The site considered here, on a GNAT family acetyltransferase from Lachnospiraceae, posed a problem of mixed chemistry. Aromatic and aliphatic side chains lay among charged groups and backbone amides, so a partner had to cover nonpolar surface while accommodating polar atoms close by. The binder was a nanobody (VHH) of 118 residues.

Target sequence: MIDRHSLLALNFYKKSPFTGSDGNMRYRVEKIEFPIPDTEDEKEVKLQATIWPGPFAFAKTDEEKMTRQTADFSEEGLCALVDWLNEKQPEF

Starting nanobody: QVQLVESGGGLVQPGGSLRLSCVASGFTSRPKYMNWFRQAPGKEREFVAGVFWDDGETYYADSVKGRFTVSRDDAKNTVYLQMNSLKPEDTGVYYCKRVSDSYDDELWGQGTQVTVSS

This is the structural model for those sequences.
């Protein structure tokens, strides 16, 4: 079971992804940005969780083994990703 | 061989202070950041505090802000956790975690026990 307190404060993700594991499930939580359509230079910022089976790190694991979920860049979004991680963990 | 070793734990009364150290050895590169986590019996490991190695920026869990201070000594490859105004809920095993840019270097120490009780 992953607890919201197992992840870092929201502001950490402005600067860096965070990786962890729960059993055979590995996960990475990170900021993603993409342009807002019909604007010159505005970008939307979201959180993304990526999960994959162990034992290898993110860089050593084939893309086809990865599953992703996005959420708003907010405390509520982080909590939603924690819920999603726990929902997926039994599949690993 | 690479290694992280935590030390400085012990038994202390409420309101007391402890200073933890985490010494990194055997690494050929600098970390991106180092974190402190703790785990109480029957609970999940929780984030406590951390520091980015480039600029020294620190960040804290809400439960420890104002009481704990992270610092680093780059020359000694050491991160410190100064814990003041300790409370019984701070009891647990404290771990350091080192993360590099590659994330293949993610490593945990073995932990040091902190017990806060009267």
């Amino acid at each position: 079971m992953i607890d919201r307190h197992s992840l870092l404060a929201l502001n950490f993700y402005k600067k860096s992804p965070f990786t962890g594991s729960d059993g055979n499930m590995r996960y990475r939580v990170e900021k993603i940005e993409f342009p807002i359509p019909d604007t010159e230079d505005e970008k939307e910022v979201k959180l993304q969780a990526t999960i994959w089976p162990g034992p290898f790190a993110f860089a050593k694991t084939d893309e086809e083994k990865m599953t992703r979920q996005t959420a708003d860049f907010s405390e509520e979004g982080l909590c939603a990703l924690v819920d999603w991680l726990n929902e997926k963990q039994p599949e690993f | 061989q690479v290694q992280l070793v935590e030390s400085g734990g012990g038994l202390v009364q409420p309101g007391g202070s402890l200073r933890l150290s985490c010494v990194a050895s055997g690494f050929t590169s600098r970390p991106k950041y180092m974190n402190w986590f703790r785990q109480a019996p029957g609970k999940e490991r929780e984030f406590v505090a951390g520091v980015f190695w480039d600029d020294g920026e620190t960040y804290y869990a809400d439960s420890v802000k104002g009481r704990f201070t992270v610092s680093r000594d780059d020359a000694k490859n050491t991160v410190y956790l100064q814990m003041n105004s300790l409370k019984p809920e701070d009891t647990g095993v404290y771990y350091c975690k080192r993360v590099s840019d590659s994330y293949d270097d993610e490593l945990w120490g073995q932990g040091t026990q902190v017990t806060v009780s009267s």

All structures and effects on binding were computed predictions, plausible at best, and none was measured. Numbering runs sequentially along each chain and follows no antibody scheme.

In the starting model, the nanobody's framework lay against the target's N-terminal segment, CDR1 and CDR2 gathered around target Phe12 and Lys15, and CDR3 reached the strand carrying target Thr19. Each step introduced mutations into the reference, the best design up to that point. All mutations were in the binder.

## Step 1: Positions 52 and 103

For binding the target, p.Phe52Ile with p.Tyr103Leu was predicted to be detrimental. In CDR2, Phe52 had rested against target Phe12, Lys15 and Ser16, whereas Tyr103 in CDR3 had only grazed target Ala57. The variant could not be placed reliably. Disturbed packing at 52 was a plausible cause, although the mutations were not separated.

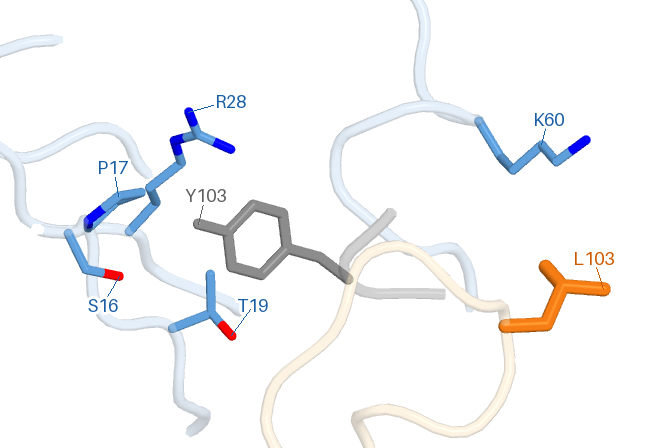
The p.Tyr103Leu mutation overlaid on the earlier pose, with the old side chain gray, the new one orange, and target Ser16, Pro17, Thr19, Arg28 and Lys60 blue. These views use one predicted model apiece and draw its polar contacts as dashes; the text goes by what most predictions agree on, which may be fewer bonds.

## Step 2: Positions 29, 33 and 57

The variant with p.Ser29Asp, p.Tyr33Met and p.Glu57Gly was modelled as engaging the target less strongly than the reference. In CDR1, Ser29 had lacked a steady partner and Tyr33 had met target Phe12; in CDR2, Glu57 had formed a salt bridge with target Lys15. Losing the ring or the charge might have mattered, but no dependable pose emerged.

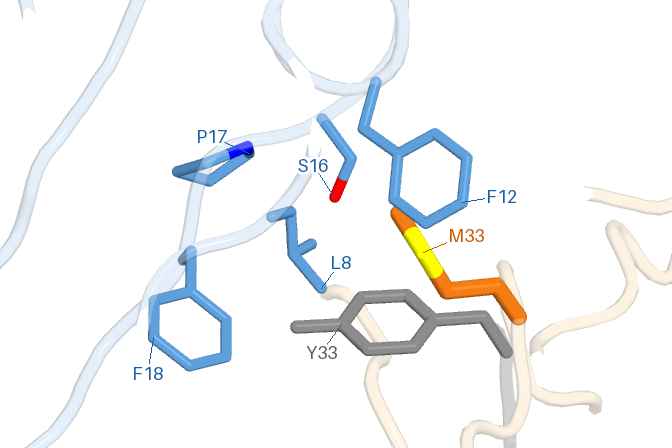
The p.Tyr33Met mutation beside target Leu8, Phe12 and Phe18.

## Step 3: Positions 33, 35 and 57

Next came p.Tyr33Phe, p.Asn35Leu and p.Glu57Asp: predicted binding improved. Phe33 kept the contact with target Phe12, and the shorter Asp57 preserved the salt bridge to target Lys15. In CDR1, Asn35 had scarcely reached target Leu8 and Phe18, but Leu35 packed against both. Binder Tyr59 also gained contact with target Asn11.

Replacing a polar amide with hydrocarbon beside two nonpolar residues offered a reasonable explanation, though the gain belonged to the three mutations together. All three entered the reference.

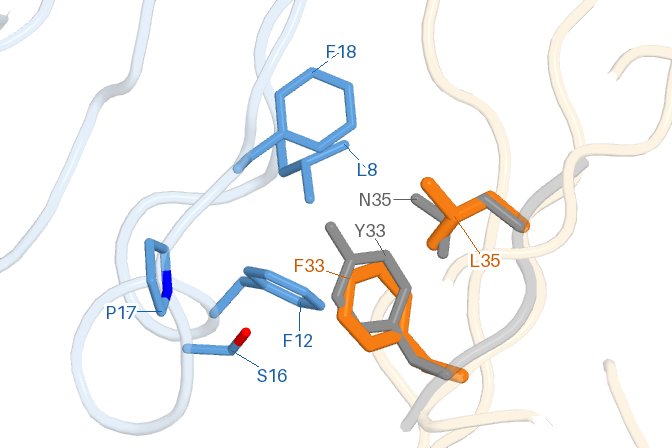
The p.Tyr33Phe and p.Asn35Leu mutations with target Leu8, Phe12 and Phe18.

## Step 4: Position 59

Computationally, the binder carrying p.Tyr59Ala bound very unfavorably compared with the reference. This CDR2 tyrosine had lain against target Asn11 and Phe12, and without it no convincing complex formed. A methyl group covers far less surface than a phenol ring, so the ring was probably an important support on this helix.

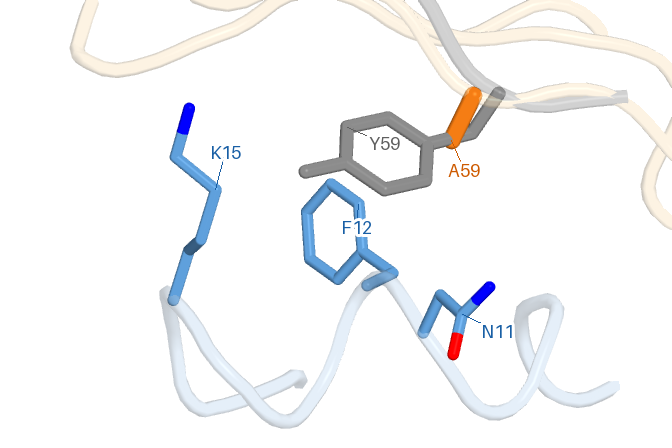
The p.Tyr59Ala mutation with target Asn11, Phe12 and Lys15.

## Step 5: Positions 55 and 103

Grafting p.Asp55Leu and p.Tyr103Asp onto the reference greatly loosened its predicted grip. Asp55 in CDR2 had paired with target Lys15, an ionic interaction that leucine cannot make, while Tyr103 had merely brushed target Ala57. The lost salt bridge was a natural suspect, but the pose was uncertain and the new CDR3 charge could also have contributed.

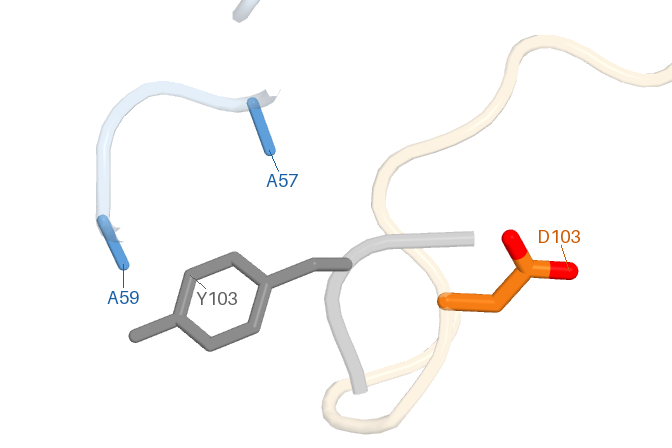
The p.Tyr103Asp mutation near target Ala57 and Ala59.

## Step 6: Positions 52, 59 and 106

Together, p.Phe52Glu, p.Tyr59Asn and p.Glu106Asn were expected to leave the nanobody much less able to bind. Two rings that had flanked target Phe12 became polar groups, and the CDR3 glutamate that had hydrogen-bonded to target Ser21 became an amide. Loss of nonpolar cover probably contributed, although no trustworthy arrangement was found to show it.

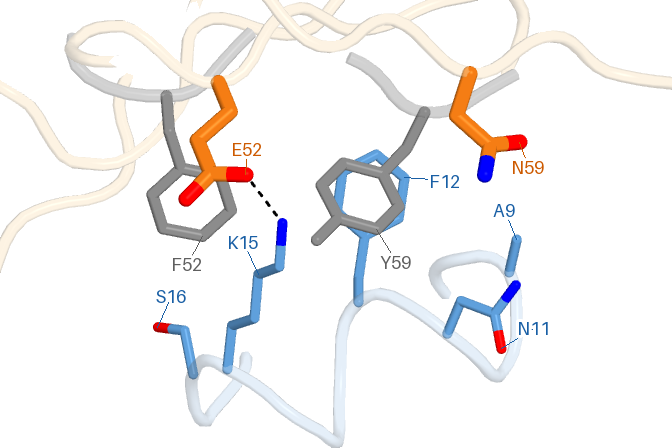
The p.Phe52Glu and p.Tyr59Asn mutations with target Asn11, Phe12, Lys15 and Ser16.

## Step 7: Position 103

As far as predicted binding went, p.Tyr103Trp was about neutral. The tyrosine's contact with target Ala57 had been marginal, and the larger indole found no consistent partner. Extra aromatic surface apparently offered little when it covered nothing, and the reference kept its tyrosine.

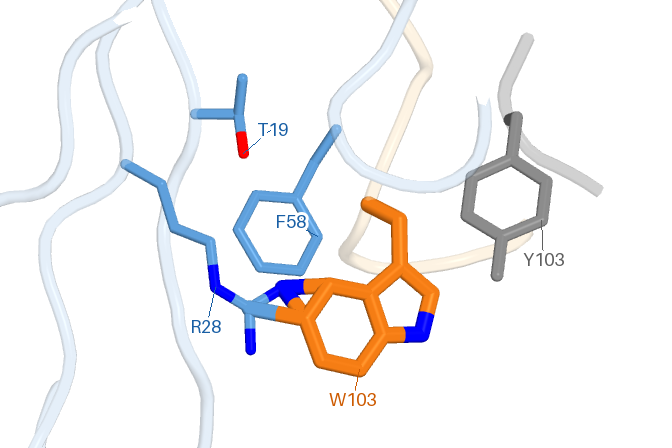
The p.Tyr103Trp mutation near target Thr19, Arg28 and Phe58, with the old binder overlaid on the new pose.

## Step 8: Positions 52, 103 and 105

The variant with p.Phe52Ser, p.Tyr103Leu and p.Asp105Glu was predicted to engage the target less strongly than the reference. Ser52 maintained none of the contacts with target Phe12, Lys15 and Ser16. Leu103 only skimmed target Thr19, and position 105 in CDR3 stayed unengaged. Binder Asp57 gained packing against target Lys15, but binder Lys97 lost its hydrogen bond to the backbone of target Thr19. Serine seemed too small and polar for position 52, though it was not tested alone.

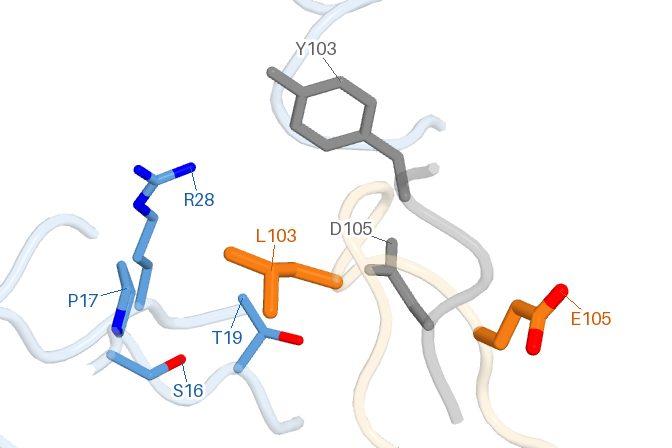
The p.Tyr103Leu and p.Asp105Glu mutations near target Pro17, Thr19 and Arg28, with the old binder overlaid on the new pose.

## Step 9: Positions 52, 57 and 105

With p.Phe52Tyr, p.Asp57Tyr and p.Asp105Lys, computed binding worsened sharply. These added a hydroxyl to the ring beside target Phe12, removed a carboxylate paired with target Lys15, and reversed a CDR3 charge that had no regular partner. Poorer charge complementarity was one possible cause, but the new contacts could not be established.

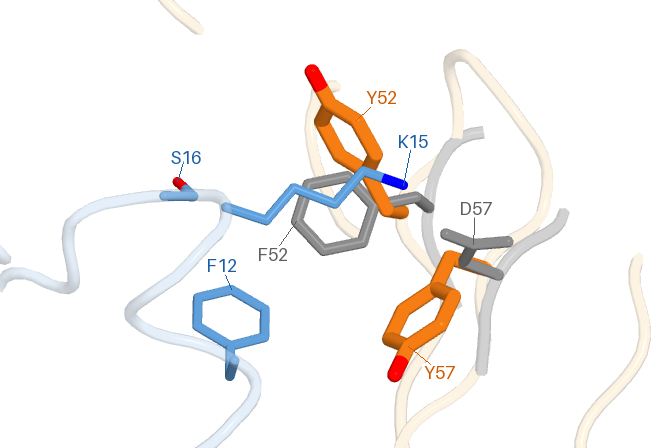
The p.Phe52Tyr and p.Asp57Tyr mutations overlaid on the earlier pose, with target Phe12, Lys15 and Ser16.

## Step 10: Positions 52 and 59

In the calculation, the binder carrying p.Phe52Leu and p.Tyr59Arg compared very poorly with the reference. Both rings adjoining target Phe12 were replaced, and the binding geometry became uncertain. Leucine preserved nonpolar character, whereas arginine brought positive charge into the neighborhood of target Lys15. This step alone could not apportion the loss.

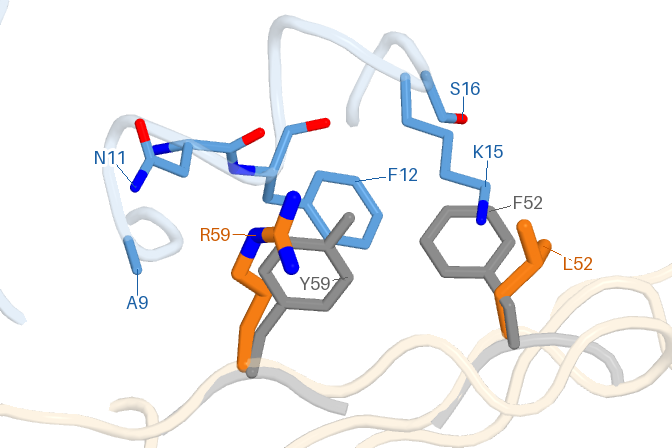
The p.Phe52Leu and p.Tyr59Arg mutations overlaid on the earlier pose, with target Asn11, Phe12, Lys15 and Ser16.

## Step 11: Position 35

Introducing p.Leu35Met loosened the reference's modelled grip. Leucine had touched both target Leu8 and Phe18, but methionine retained only the latter. Hydrophobicity alone thus seemed insufficient, and the branched side chain probably fitted between the two better than the flexible, linear one.

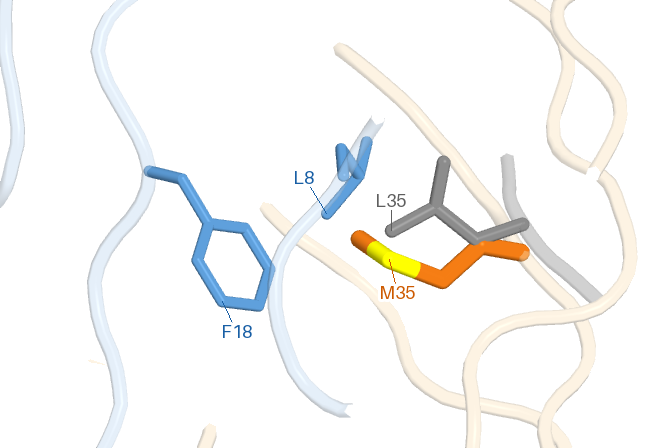
The p.Leu35Met mutation with target Leu8 and Phe18.

## Step 12: Position 52

The p.Phe52Pro mutation was predicted to leave the binder far less able to bind. No credible pose replaced the one in which Phe52 met target Phe12, Lys15 and Ser16. Proline has a short reach, restricts the backbone and lacks an amide hydrogen, so it may have cost both packing and the shape of CDR2.

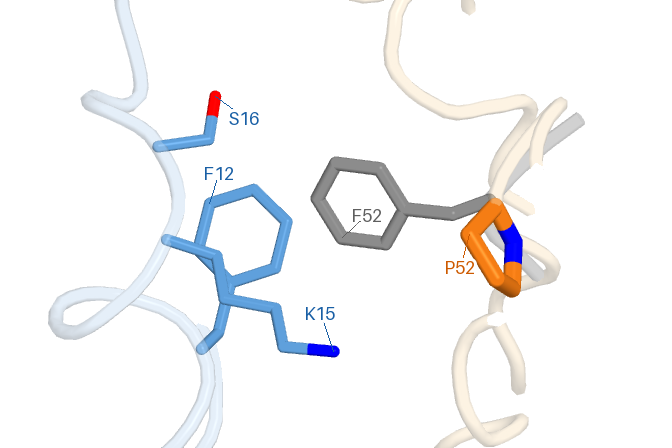
The p.Phe52Pro mutation with target Phe12, Lys15 and Ser16.

## Step 13: Positions 52 and 59

For computed binding, p.Phe52Tyr with p.Tyr59Arg was strongly detrimental. The original rings had together covered target Asn11, Phe12, Lys15 and Ser16; the variant's placement was unresolved. Alanine, asparagine and arginine at 59 had now all accompanied large losses, consistent with a need for that ring, although the hydroxyl at 52 might also have interfered.

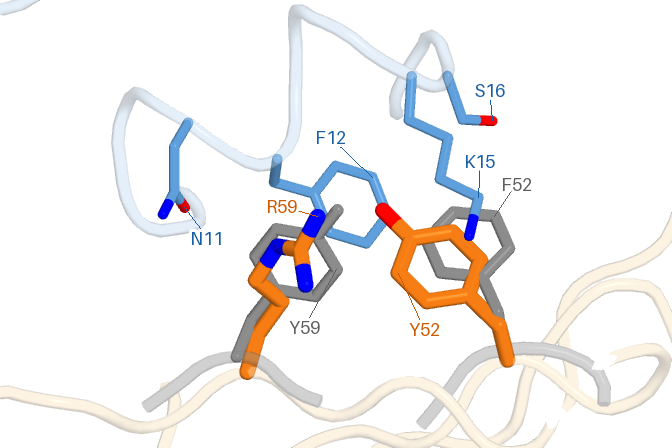
The p.Phe52Tyr and p.Tyr59Arg mutations with target Asn11, Phe12, Lys15 and Ser16.

## Step 14: Position 97

The p.Lys97Tyr variant engaged the target more strongly than the reference in the prediction. Like the lysine, this CDR3 tyrosine hydrogen-bonded to the backbone of target Thr19, but it also lay against target Phe18. Elsewhere, binder Tyr103 gained a hydrogen bond to target Ser16, and binder Glu106 a salt bridge to target Arg26.

Tyrosine appeared to suit this strand because it offered both a polar group for the backbone and a ring for the neighboring aromatic side chain. The variant became the reference.

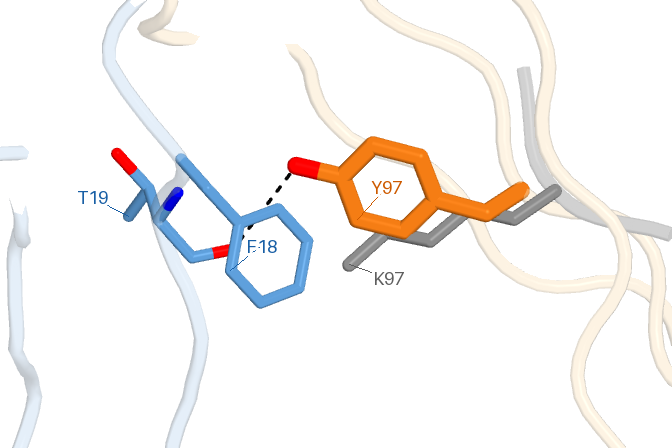
The p.Lys97Tyr mutation with target Phe18 and Thr19.

## Step 15: Positions 57, 103 and 106

This step combined p.Asp57Tyr, p.Tyr103Met and p.Glu106Trp: predicted binding deteriorated greatly. Asp57 and Glu106 had formed salt bridges with target Lys15 and Arg26, respectively, and Tyr103 had bonded to target Ser16 while resting on target Pro17. Removing these polar interactions together probably hurt, but the variant gave no reliable structure to inspect.

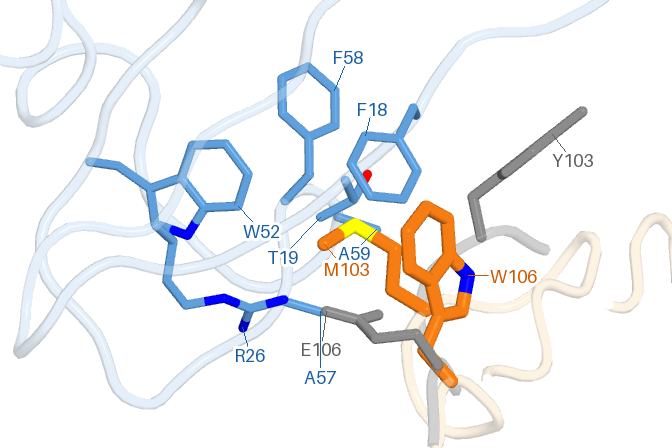
The p.Tyr103Met and p.Glu106Trp mutations overlaid on the earlier pose, with target residues including Phe18, Thr19, Arg26 and Ala57.

## Step 16: Position 106

Computationally, the binder carrying only p.Glu106Trp bound unfavorably compared with the reference. The indole spread over target Thr19, Gly20 and Arg26, but the salt bridge to that arginine was gone. The added packing apparently did not repay the loss of a complementary charge.

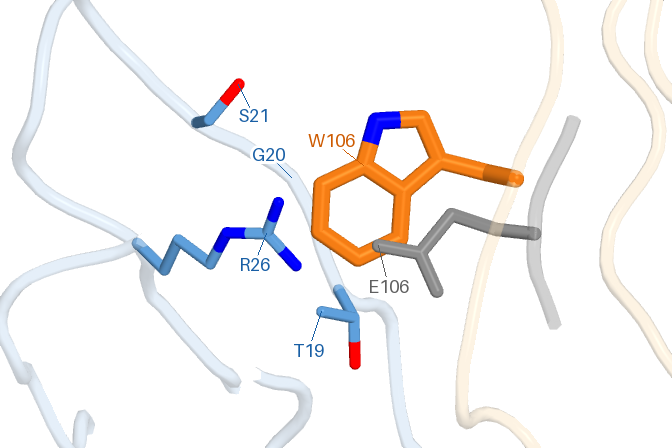
The p.Glu106Trp mutation with target Thr19, Gly20, Ser21 and Arg26.

## Step 17: Positions 101 and 103

Grafting p.Asp101Glu and p.Tyr103Phe onto the reference improved its predicted grip. Neither acid at CDR3 position 101 made a lasting contact. Phe103 gave up the hydrogen bond to target Ser16 and lay against target Pro17 and Thr19, while binder Glu106 gained a hydrogen bond to that threonine. The ring may have settled better without its hydroxyl, though an indirect effect of Glu101 remained possible. Both mutations were carried forward.

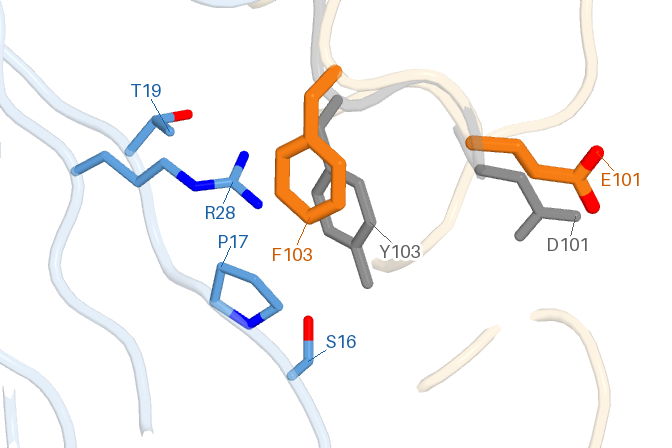
The p.Tyr103Phe and p.Asp101Glu mutations with target Ser16, Pro17, Thr19 and Arg28.

## Step 18: Position 52

On its own, p.Phe52Leu was expected to leave the nanobody better able to bind, and it was retained. Leucine kept the contacts with target Phe12, Lys15 and Ser16. Binder Asp57 and Tyr59 ceased to pack against target Lys15, although the salt bridges to it survived. These contacts did not explain the gain.

The result did suggest that position 52 needed no aromatic ring, and that arginine at 59 had been the liability in step 10, albeit in a different CDR3 background.

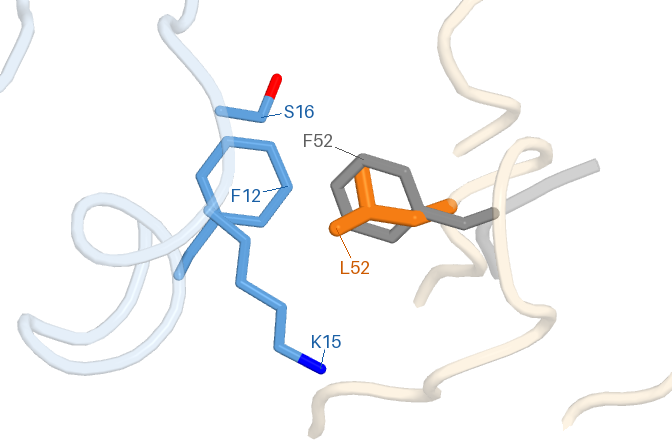
The p.Phe52Leu mutation with target Phe12, Lys15 and Ser16.

## The resulting interface

The best design overall carried p.Tyr33Phe, p.Asn35Leu, p.Phe52Leu, p.Glu57Asp, p.Lys97Tyr, p.Asp101Glu and p.Tyr103Phe. It was predicted to bind far better than the starting nanobody, with a confidently modelled interface.

Final nanobody: QVQLVESGGGLVQPGGSLRLSCVASGFTSRPKFMLWFRQAPGKEREFVAGVLWDDGDTYYADSVKGRFTVSRDDAKNTVYLQMNSLKPEDTGVYYCYRVSESFDDELWGQGTQVTVSS

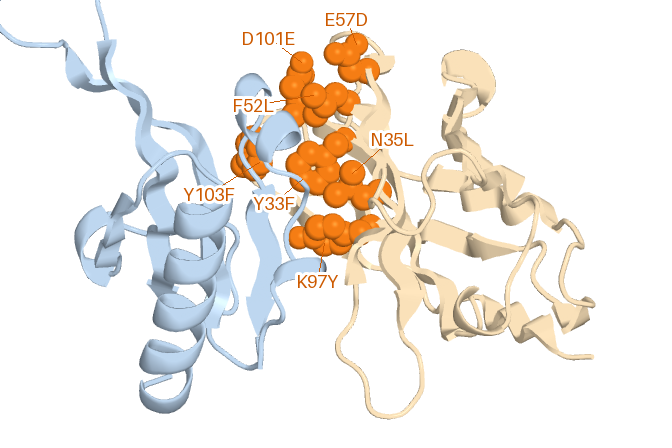
The whole final complex, with the target pale blue, the binder pale orange, and side chains that differ from the start as orange spheres.

The predictions favored well-fitted nonpolar cover for target Leu8, Phe12 and Phe18, supplied by leucines at binder positions 35 and 52 and aromatic rings at 33, 59 and 97. Tyr97 also bonded to the backbone of target Thr19, and Phe103 extended the cover to target Pro17 while its backbone paired with that of target Ala59. Around this surface, the favored design set acids against bases: binder Asp55 and Asp57 at target Lys15, and binder Glu106 at target Arg26. Framework Phe37 met target Phe18, and framework residues 44 to 47 held the target's N-terminal segment, but these were never varied.

The predictions argued against removing the ring at 59, placing proline at 52 or methionine at 35, and trading the acid at 106 for tryptophan. Less directly, since the mutations came in groups, they disfavored polar residues at 52 and the loss of either acid facing target Lys15.